# Substitutions in a nanobody against a Hymenobacter lipocalin

The starting design was a 118-residue nanobody modelled against a lipocalin family protein from Hymenobacter, with its three binding loops (CDRs) lying across the target's strands and adjoining loops. All structures here were computed rather than measured, so every effect on binding is a prediction.

Target sequence: MKRFSLLLLSLSLLATACKKDPSKPDPSLEGRWNSRSTTGYNYNAAGQLLSQDSIADVSFYMVITPDSLNYYDIMNGNSWGRHKYSRQGNTLQYSRAKCTITKLSEHTLSLRFQDVDRVPNTPYSEWEDNYSR

Starting design: QVQLQESGGGLVQAGGSLRLSCAASGTFANIRHEGWYRQAPGKEREFVATINRFGFTAYADSVKGRFTISRDNAKNTVYLQMNSLKPEDTAVYYCAVKAAKDGFTKYWGQGTQVTVSS

In silico complex, binder last:
Amino acid sequence: MKRFSLLLLSLSLLATACKKDPSKPDPSLEGRWNSRSTTGYNYNAAGQLLSQDSIADVSFYMVITPDSLNYYDIMNGNSWGRHKYSRQGNTLQYSRAKCTITKLSEHTLSLRFQDVDRVPNTPYSEWEDNYSR
Amino acid sequence: QVQLQESGGGLVQAGGSLRLSCAASGTFANIRHEGWYRQAPGKEREFVATINRFGFTAYADSVKGRFTISRDNAKNTVYLQMNSLKPEDTAVYYCAVKAAKDGFTKYWGQGTQVTVSS
Repeated sequence: MKRFSLLLLSLSLLATACKKDPSKPDPSLEGRWNSRSTTGYNYNAAGQLLSQDSIADVSFYMVITPDSLNYYDIMNGNSWGRHKYSRQGNTLQYSRAKCTITKLSEHTLSLRFQDVDRVPNTPYSEWEDNYSR
Repeated sequence: QVQLQESGGGLVQAGGSLRLSCAASGTFANIRHEGWYRQAPGKEREFVATINRFGFTAYADSVKGRFTISRDNAKNTVYLQMNSLKPEDTAVYYCAVKAAKDGFTKYWGQGTQVTVSS
């Protein structure tokens, strides 16, 4: 009988005991979000991931209100666009964009965009924009 | 907004070559995806080629090995080099881009006519 088998089981049980306060509200989507990076996901025609690429992109910030997304140039504050949006769960839709909230915490936001104009049976790309505040 | 202007179309003999250009103008900094599409009379608009900001390219099967898409970032211009042209390539060619901040709205040019005679 191995004397350390019970310790491995107890460590797995301890990991499941750390629960957060259930009265704490979910992080809000609203507010200012500063751009940090963009990831491109490149797929073949069959939908298999071929490659992904990431770059830093700190050129803008986004201000989300209850019903709009507003983009601004970080250097001069000029508007790049203002869009009404709707939200259903983790799905946002605005203008001709449809995206999924893939990460939302108090300080981070990630949005994954579908290619709504994808041509069937061709290679395509999807994009994930990453923000912090 | 983004505005697109195609050029380089014209009349060419079968087996010949043309180079199409698509110059983008406007205040958008993050064009993520650029492409060429074509529409022959009485047909649906069809995909020809795309390139993303990382250089990932895709081609329709009918043009692979004959057409090459490329981008000149300094000129904010996308090119379509068309070699070994066939009468079946006759169409209006359209440039399209997806701009970064609404990276999802496709903007179209007005089109340029390509006519390939036998």

Numbering is sequential along each chain, not by an antibody scheme. In CDR1, Asn30 hydrogen-bonded to target Asp57, while Arg32 formed a salt bridge with target Asp129. In CDR2, Phe54 rested on target Asp53, Ile55 and Trp127, and Phe56 on target Asn42, Leu50 and Pro123. In CDR3, Lys98 paired with target Asp115 and Asp117, and Phe104 lay against target Ala97 and Phe113. This was the first working design, the best so far, on which substitutions were tried.

## Step 1: asparagine 30 to arginine, phenylalanine 54 to leucine, phenylalanine 104 to tryptophan

With one substitution in each loop, the variant scored far below the start. It could not be placed reliably on the target, so its contacts offer no explanation.

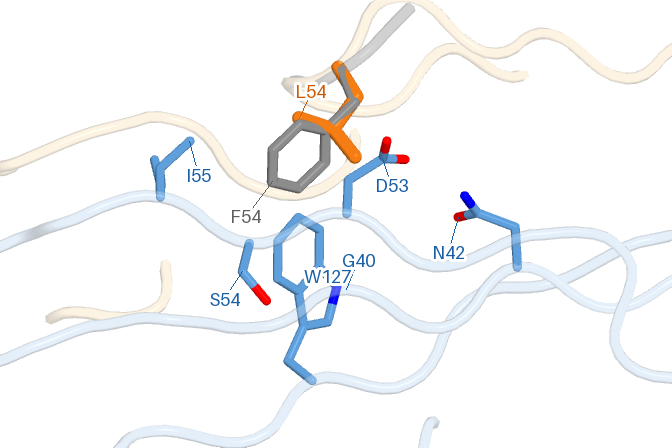
Phenylalanine 54 to leucine, overlaid on the starting pose near target Asp53, Ile55 and Trp127, with the old side chain gray, the new orange and the target blue. These views use one predicted model apiece and draw its polar contacts as dashes; a bond that most other predictions lack is treated as absent in the text.

## Step 2: lysine 106 to threonine

This CDR3 substitution scored about level with the start and was not kept. Lysine had leaned on target Asp117, and threonine hydrogen-bonded to it, apparently an even trade.

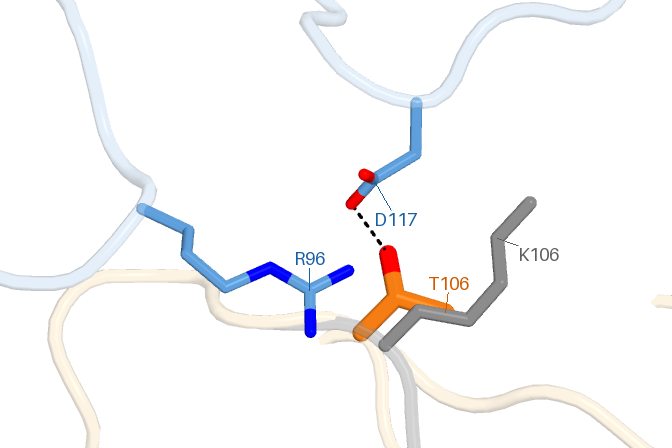
Lysine 106 to threonine, beside target Arg96 and Asp117.

## Step 3: lysine 106 to arginine

Arginine at the same position brought a large predicted gain and entered the working design. Where lysine had only rested against target Asp117, arginine formed salt bridges with target Asp115 and Asp117, plus backbone hydrogen bonds with target Arg96 and Asp117. Its broad guanidinium group can engage several partners at once, which probably suits this acidic loop.

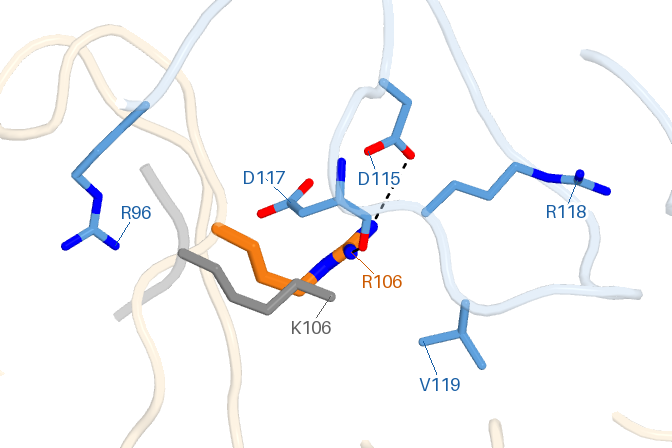
Lysine 106 to arginine, with target Arg96, Asp115 and Asp117.

## Step 4: glycine 103 to proline

A large predicted loss followed this CDR3 substitution. Glycine had only grazed the target. Proline settled against target Phe113, but binder Ala100 lost its contact with target Trp80 and its backbone hydrogen bond to target His83. The rigid ring may have distorted the loop.

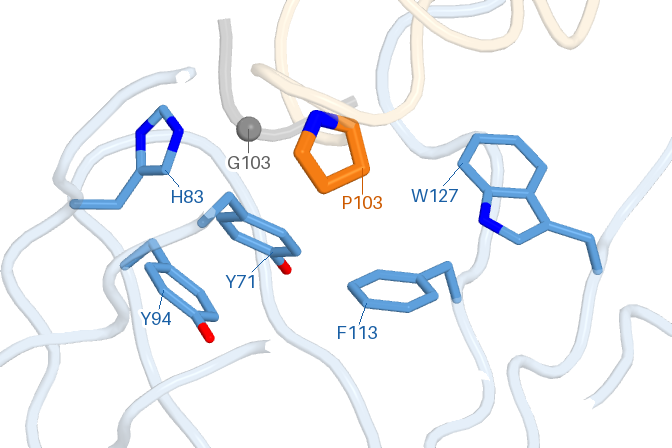
Glycine 103 to proline, near target His83, Tyr94 and Phe113.

## Step 5: phenylalanine 28 to isoleucine, asparagine 30 to arginine, lysine 101 to serine

Together these scored far below the working design. Binder position 28 made no lasting contact in either form. Arg30 reached target Phe60 but gave up the hydrogen bond to target Asp57, and Ser101 met target Tyr71. Binder Ala100 again lost its hold on target Trp80 and His83.

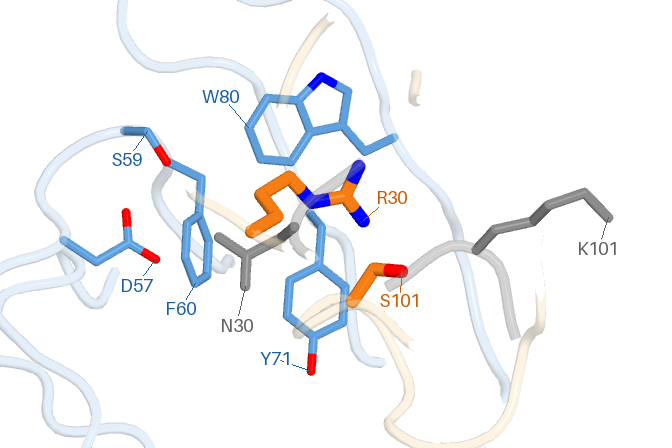
Asparagine 30 to arginine and lysine 101 to serine, with target Asp57, Phe60, Tyr71 and Trp80.

## Step 6: arginine 32 to tyrosine

The result of this CDR1 substitution was a predicted loss. Tyrosine stayed against target Trp127 and reached target Thr38, but the salt bridge to target Asp129 became a neutral hydrogen bond. Extra packing apparently did not repay the lost charge pairing, though binder Ala100 also lost contacts.

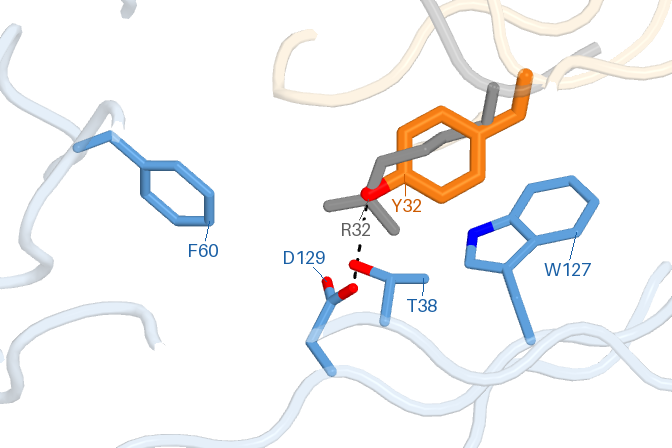
Arginine 32 to tyrosine, beside target Thr38, Trp127 and Asp129.

## Step 7: asparagine 30 to arginine, arginine 32 to tyrosine, arginine 106 to threonine

This combination scored far below the working design. Arg30 gained salt bridges to target Asp57 and Asp129, while binder positions 32 and 106 were left with hydrogen bonds in place of theirs. The new charge pairs seemingly could not replace the old.

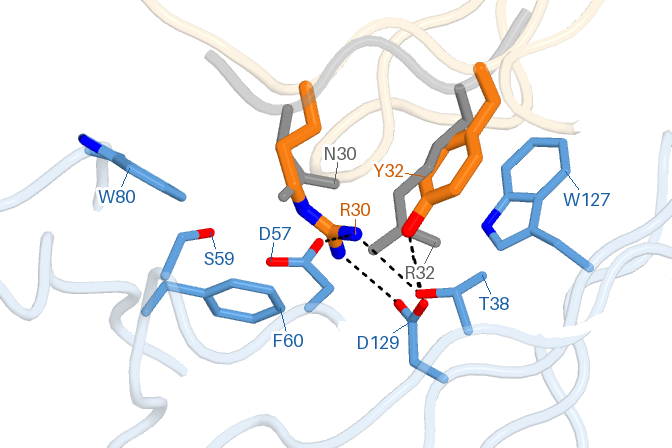
Asparagine 30 to arginine and arginine 32 to tyrosine, near target Thr38, Asp57 and Asp129.

## Step 8: alanine 100 to phenylalanine, lysine 101 to arginine, phenylalanine 104 to proline

These CDR3 substitutions produced a large predicted loss. Phe100 added contact with target Phe60, the backbone bond to target His83 shifted to Arg101, and Pro104 lacked phenylalanine's contact with target Tyr71. Binder Asn30 also lost its bond to target Asp57, suggesting a disturbance beyond CDR3.

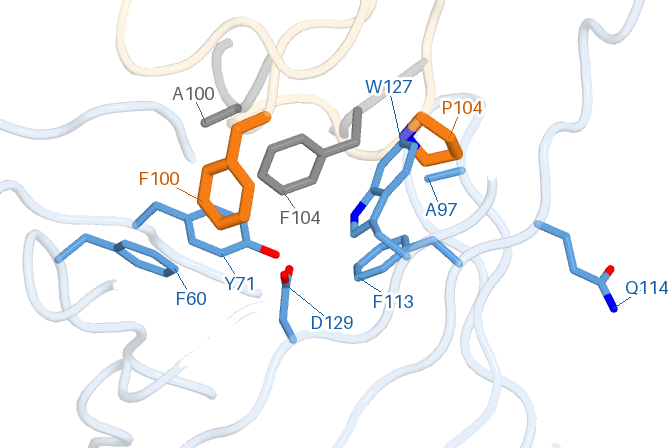
Phenylalanine 104 to proline and alanine 100 to phenylalanine, among target Phe60, Tyr71, Phe113 and Trp127.

## Step 9: glycine 103 to alanine, threonine 105 to lysine, arginine 106 to glutamine

The variant scored below the working design. Ala103 gained contact with target His83 and Tyr94, but Lys105 lost threonine's fit against target Arg96 and Ala97. Neutral Gln106 still touched target Asp117 but made no salt bridges, a plausible part of the cost.

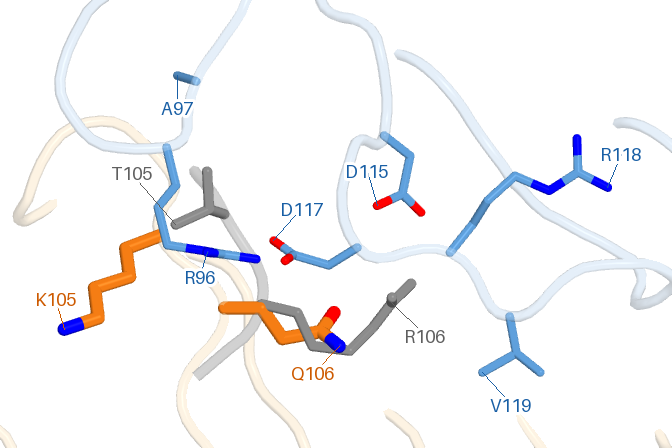
Arginine 106 to glutamine and threonine 105 to lysine, with target Arg96, Ala97, Asp115 and Asp117.

## Step 10: lysine 101 to serine

Alone, this CDR3 substitution gave a predicted loss. In the working design, lysine only brushed target Trp80 and His83. Serine lay against target Tyr71 and Trp80 and bonded through its backbone to target His83, so the contacts do not explain the loss.

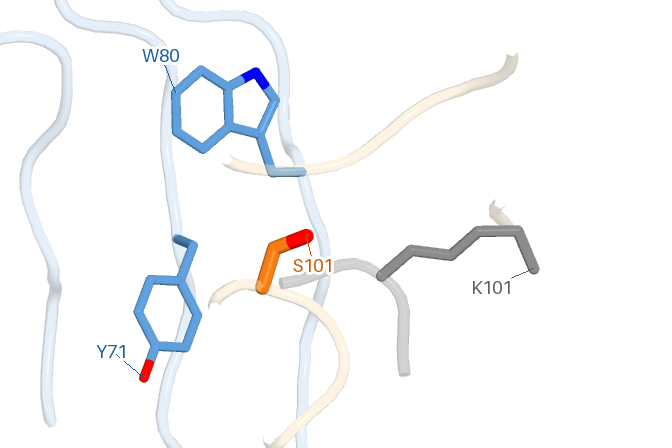
Lysine 101 to serine near target Tyr71 and Trp80, with the old binder overlaid on the new pose.

## Step 11: arginine 32 to tyrosine, alanine 100 to asparagine, arginine 106 to aspartate

Here the predicted loss was large. Asp106 paired with target Arg96 but put a negative charge beside target Asp117, where repulsion is likely. Tyr32 again lacked the salt bridge to target Asp129, and Asn100 left target Tyr71, Trp80 and His83 for Phe113 and Asp129. Any of these could have contributed.

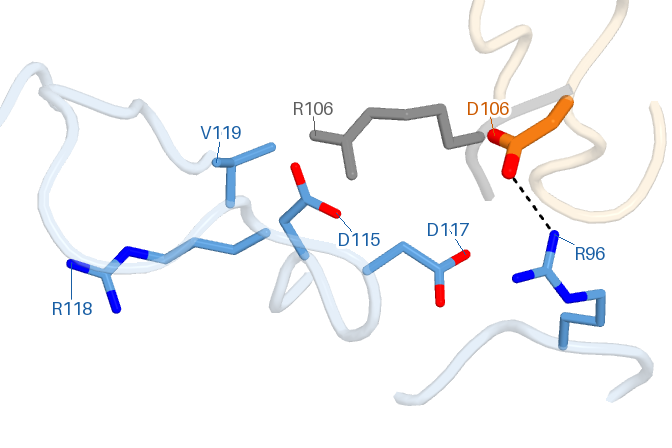
Arginine 106 to aspartate, beside target Arg96, Asp115 and Asp117.

## Step 12: asparagine 30 to arginine

By itself, this CDR1 substitution scored far below the working design. The hydrogen bond to target Asp57 became a salt bridge, which looks attractive locally. However, binder Ala100 lost its contacts with target Trp80 and His83, which passed to binder Lys101. Both loops meet target Trp80, so the longer side chain may have unsettled CDR3.

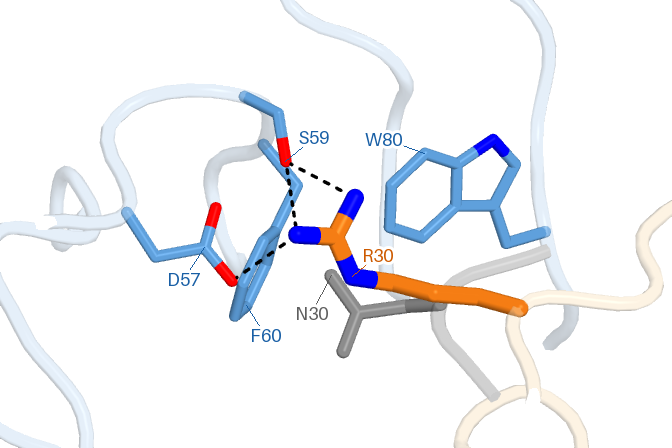
Asparagine 30 to arginine, with target Asp57, Ser59 and Trp80.

## Step 13: lysine 98 to arginine, alanine 100 to methionine, arginine 106 to proline

A predicted loss came with this CDR3 set. Arg98 preserved the salt bridges to target Asp115 and Asp117, and Met100 kept alanine's contacts while adding target Phe60. Pro106 lost nearly all of arginine's interactions, making it the likeliest cause, though it was not tested alone.

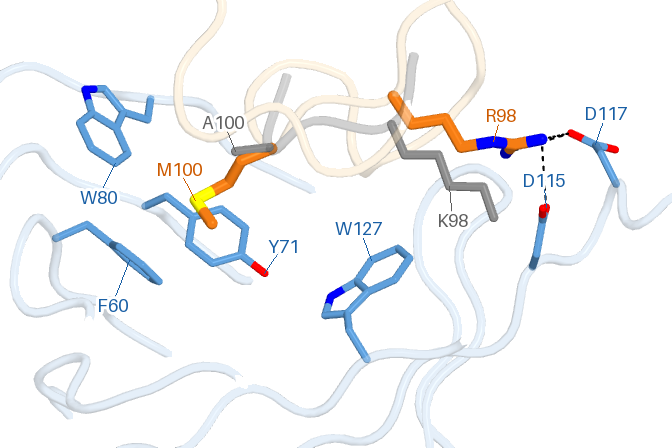
Alanine 100 to methionine and lysine 98 to arginine, near target Phe60, Trp80, Asp115 and Asp117.

## Step 14: histidine 33 to glutamate, alanine 58 to leucine, threonine 105 to glycine

This variant scored above the working design and replaced it. In CDR2, Leu58 kept alanine's contact with target Pro123 and extended to Tyr124, plausibly burying more nonpolar surface. Against that, Glu33 replaced a scarcely engaged histidine with a like charge near target Asp115, Gly105 largely withdrew from target Arg96 and Ala97, and binder Lys98 lost its salt bridge to target Asp117. The gain can be credited only to the set.

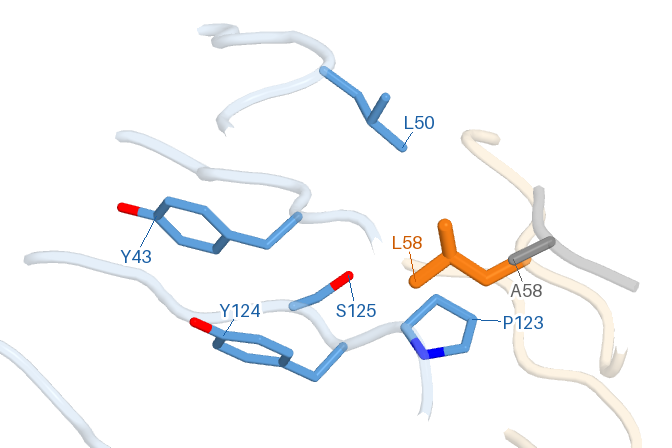
Alanine 58 to leucine, beside target Leu50, Pro123 and Tyr124.

## Step 15: glycine 105 to proline

This CDR3 substitution caused a large predicted loss. Proline restored contact with target Arg96, but binder Ala29 parted from target Trp80 and binder Asn30 lost its bond to target Asp57. Threonine and glycine had both been tolerated here, so proline's restricted backbone may have shifted the pose.

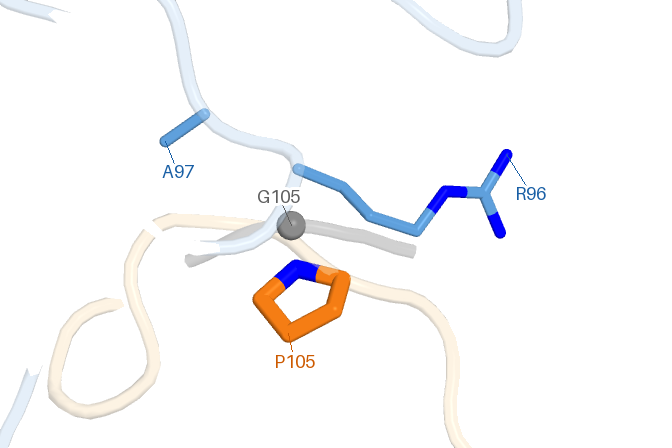
Glycine 105 to proline, with target Arg96 and Ala97.

## The final design

The best design came from step 14 and scored far above the start, with a confidently predicted interface. It carried histidine 33 to glutamate, alanine 58 to leucine, threonine 105 to glycine and lysine 106 to arginine.

Final design: QVQLQESGGGLVQAGGSLRLSCAASGTFANIREEGWYRQAPGKEREFVATINRFGFTLYADSVKGRFTISRDNAKNTVYLQMNSLKPEDTAVYYCAVKAAKDGFGRYWGQGTQVTVSS

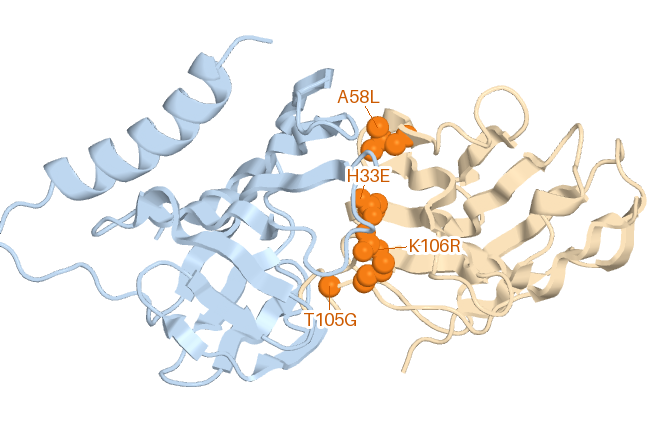
The final complex, with the target pale blue, the binder pale orange and side chains that differ from the start as orange spheres.

## What this target wants from a binder

The predictions favor positive side chains at particular acidic sites: binder Arg106 against target Asp115 and Asp117, supported by binder Lys98, and binder Arg32 against target Asp129. Charge alone was not enough, since arginine scored far above lysine at 106 and far below asparagine at 30.

They also favor keeping binder Lys101, and a CDR3 shape that holds Ala100 against target Trp80 and His83. Nonpolar packing came from binder Phe104 on target Tyr71, Phe113 and Trp127, from binder Phe54 and Phe56 on the strands, and from binder Phe47 and Leu58 around target Pro123, although none was tested alone.

The predictions argue against proline at binder position 103 or 105, arginine at 30, tyrosine at 32 and serine at 101. Every combination that removed Arg106 also scored lower, so its pairing with the acidic loop is the first feature to preserve.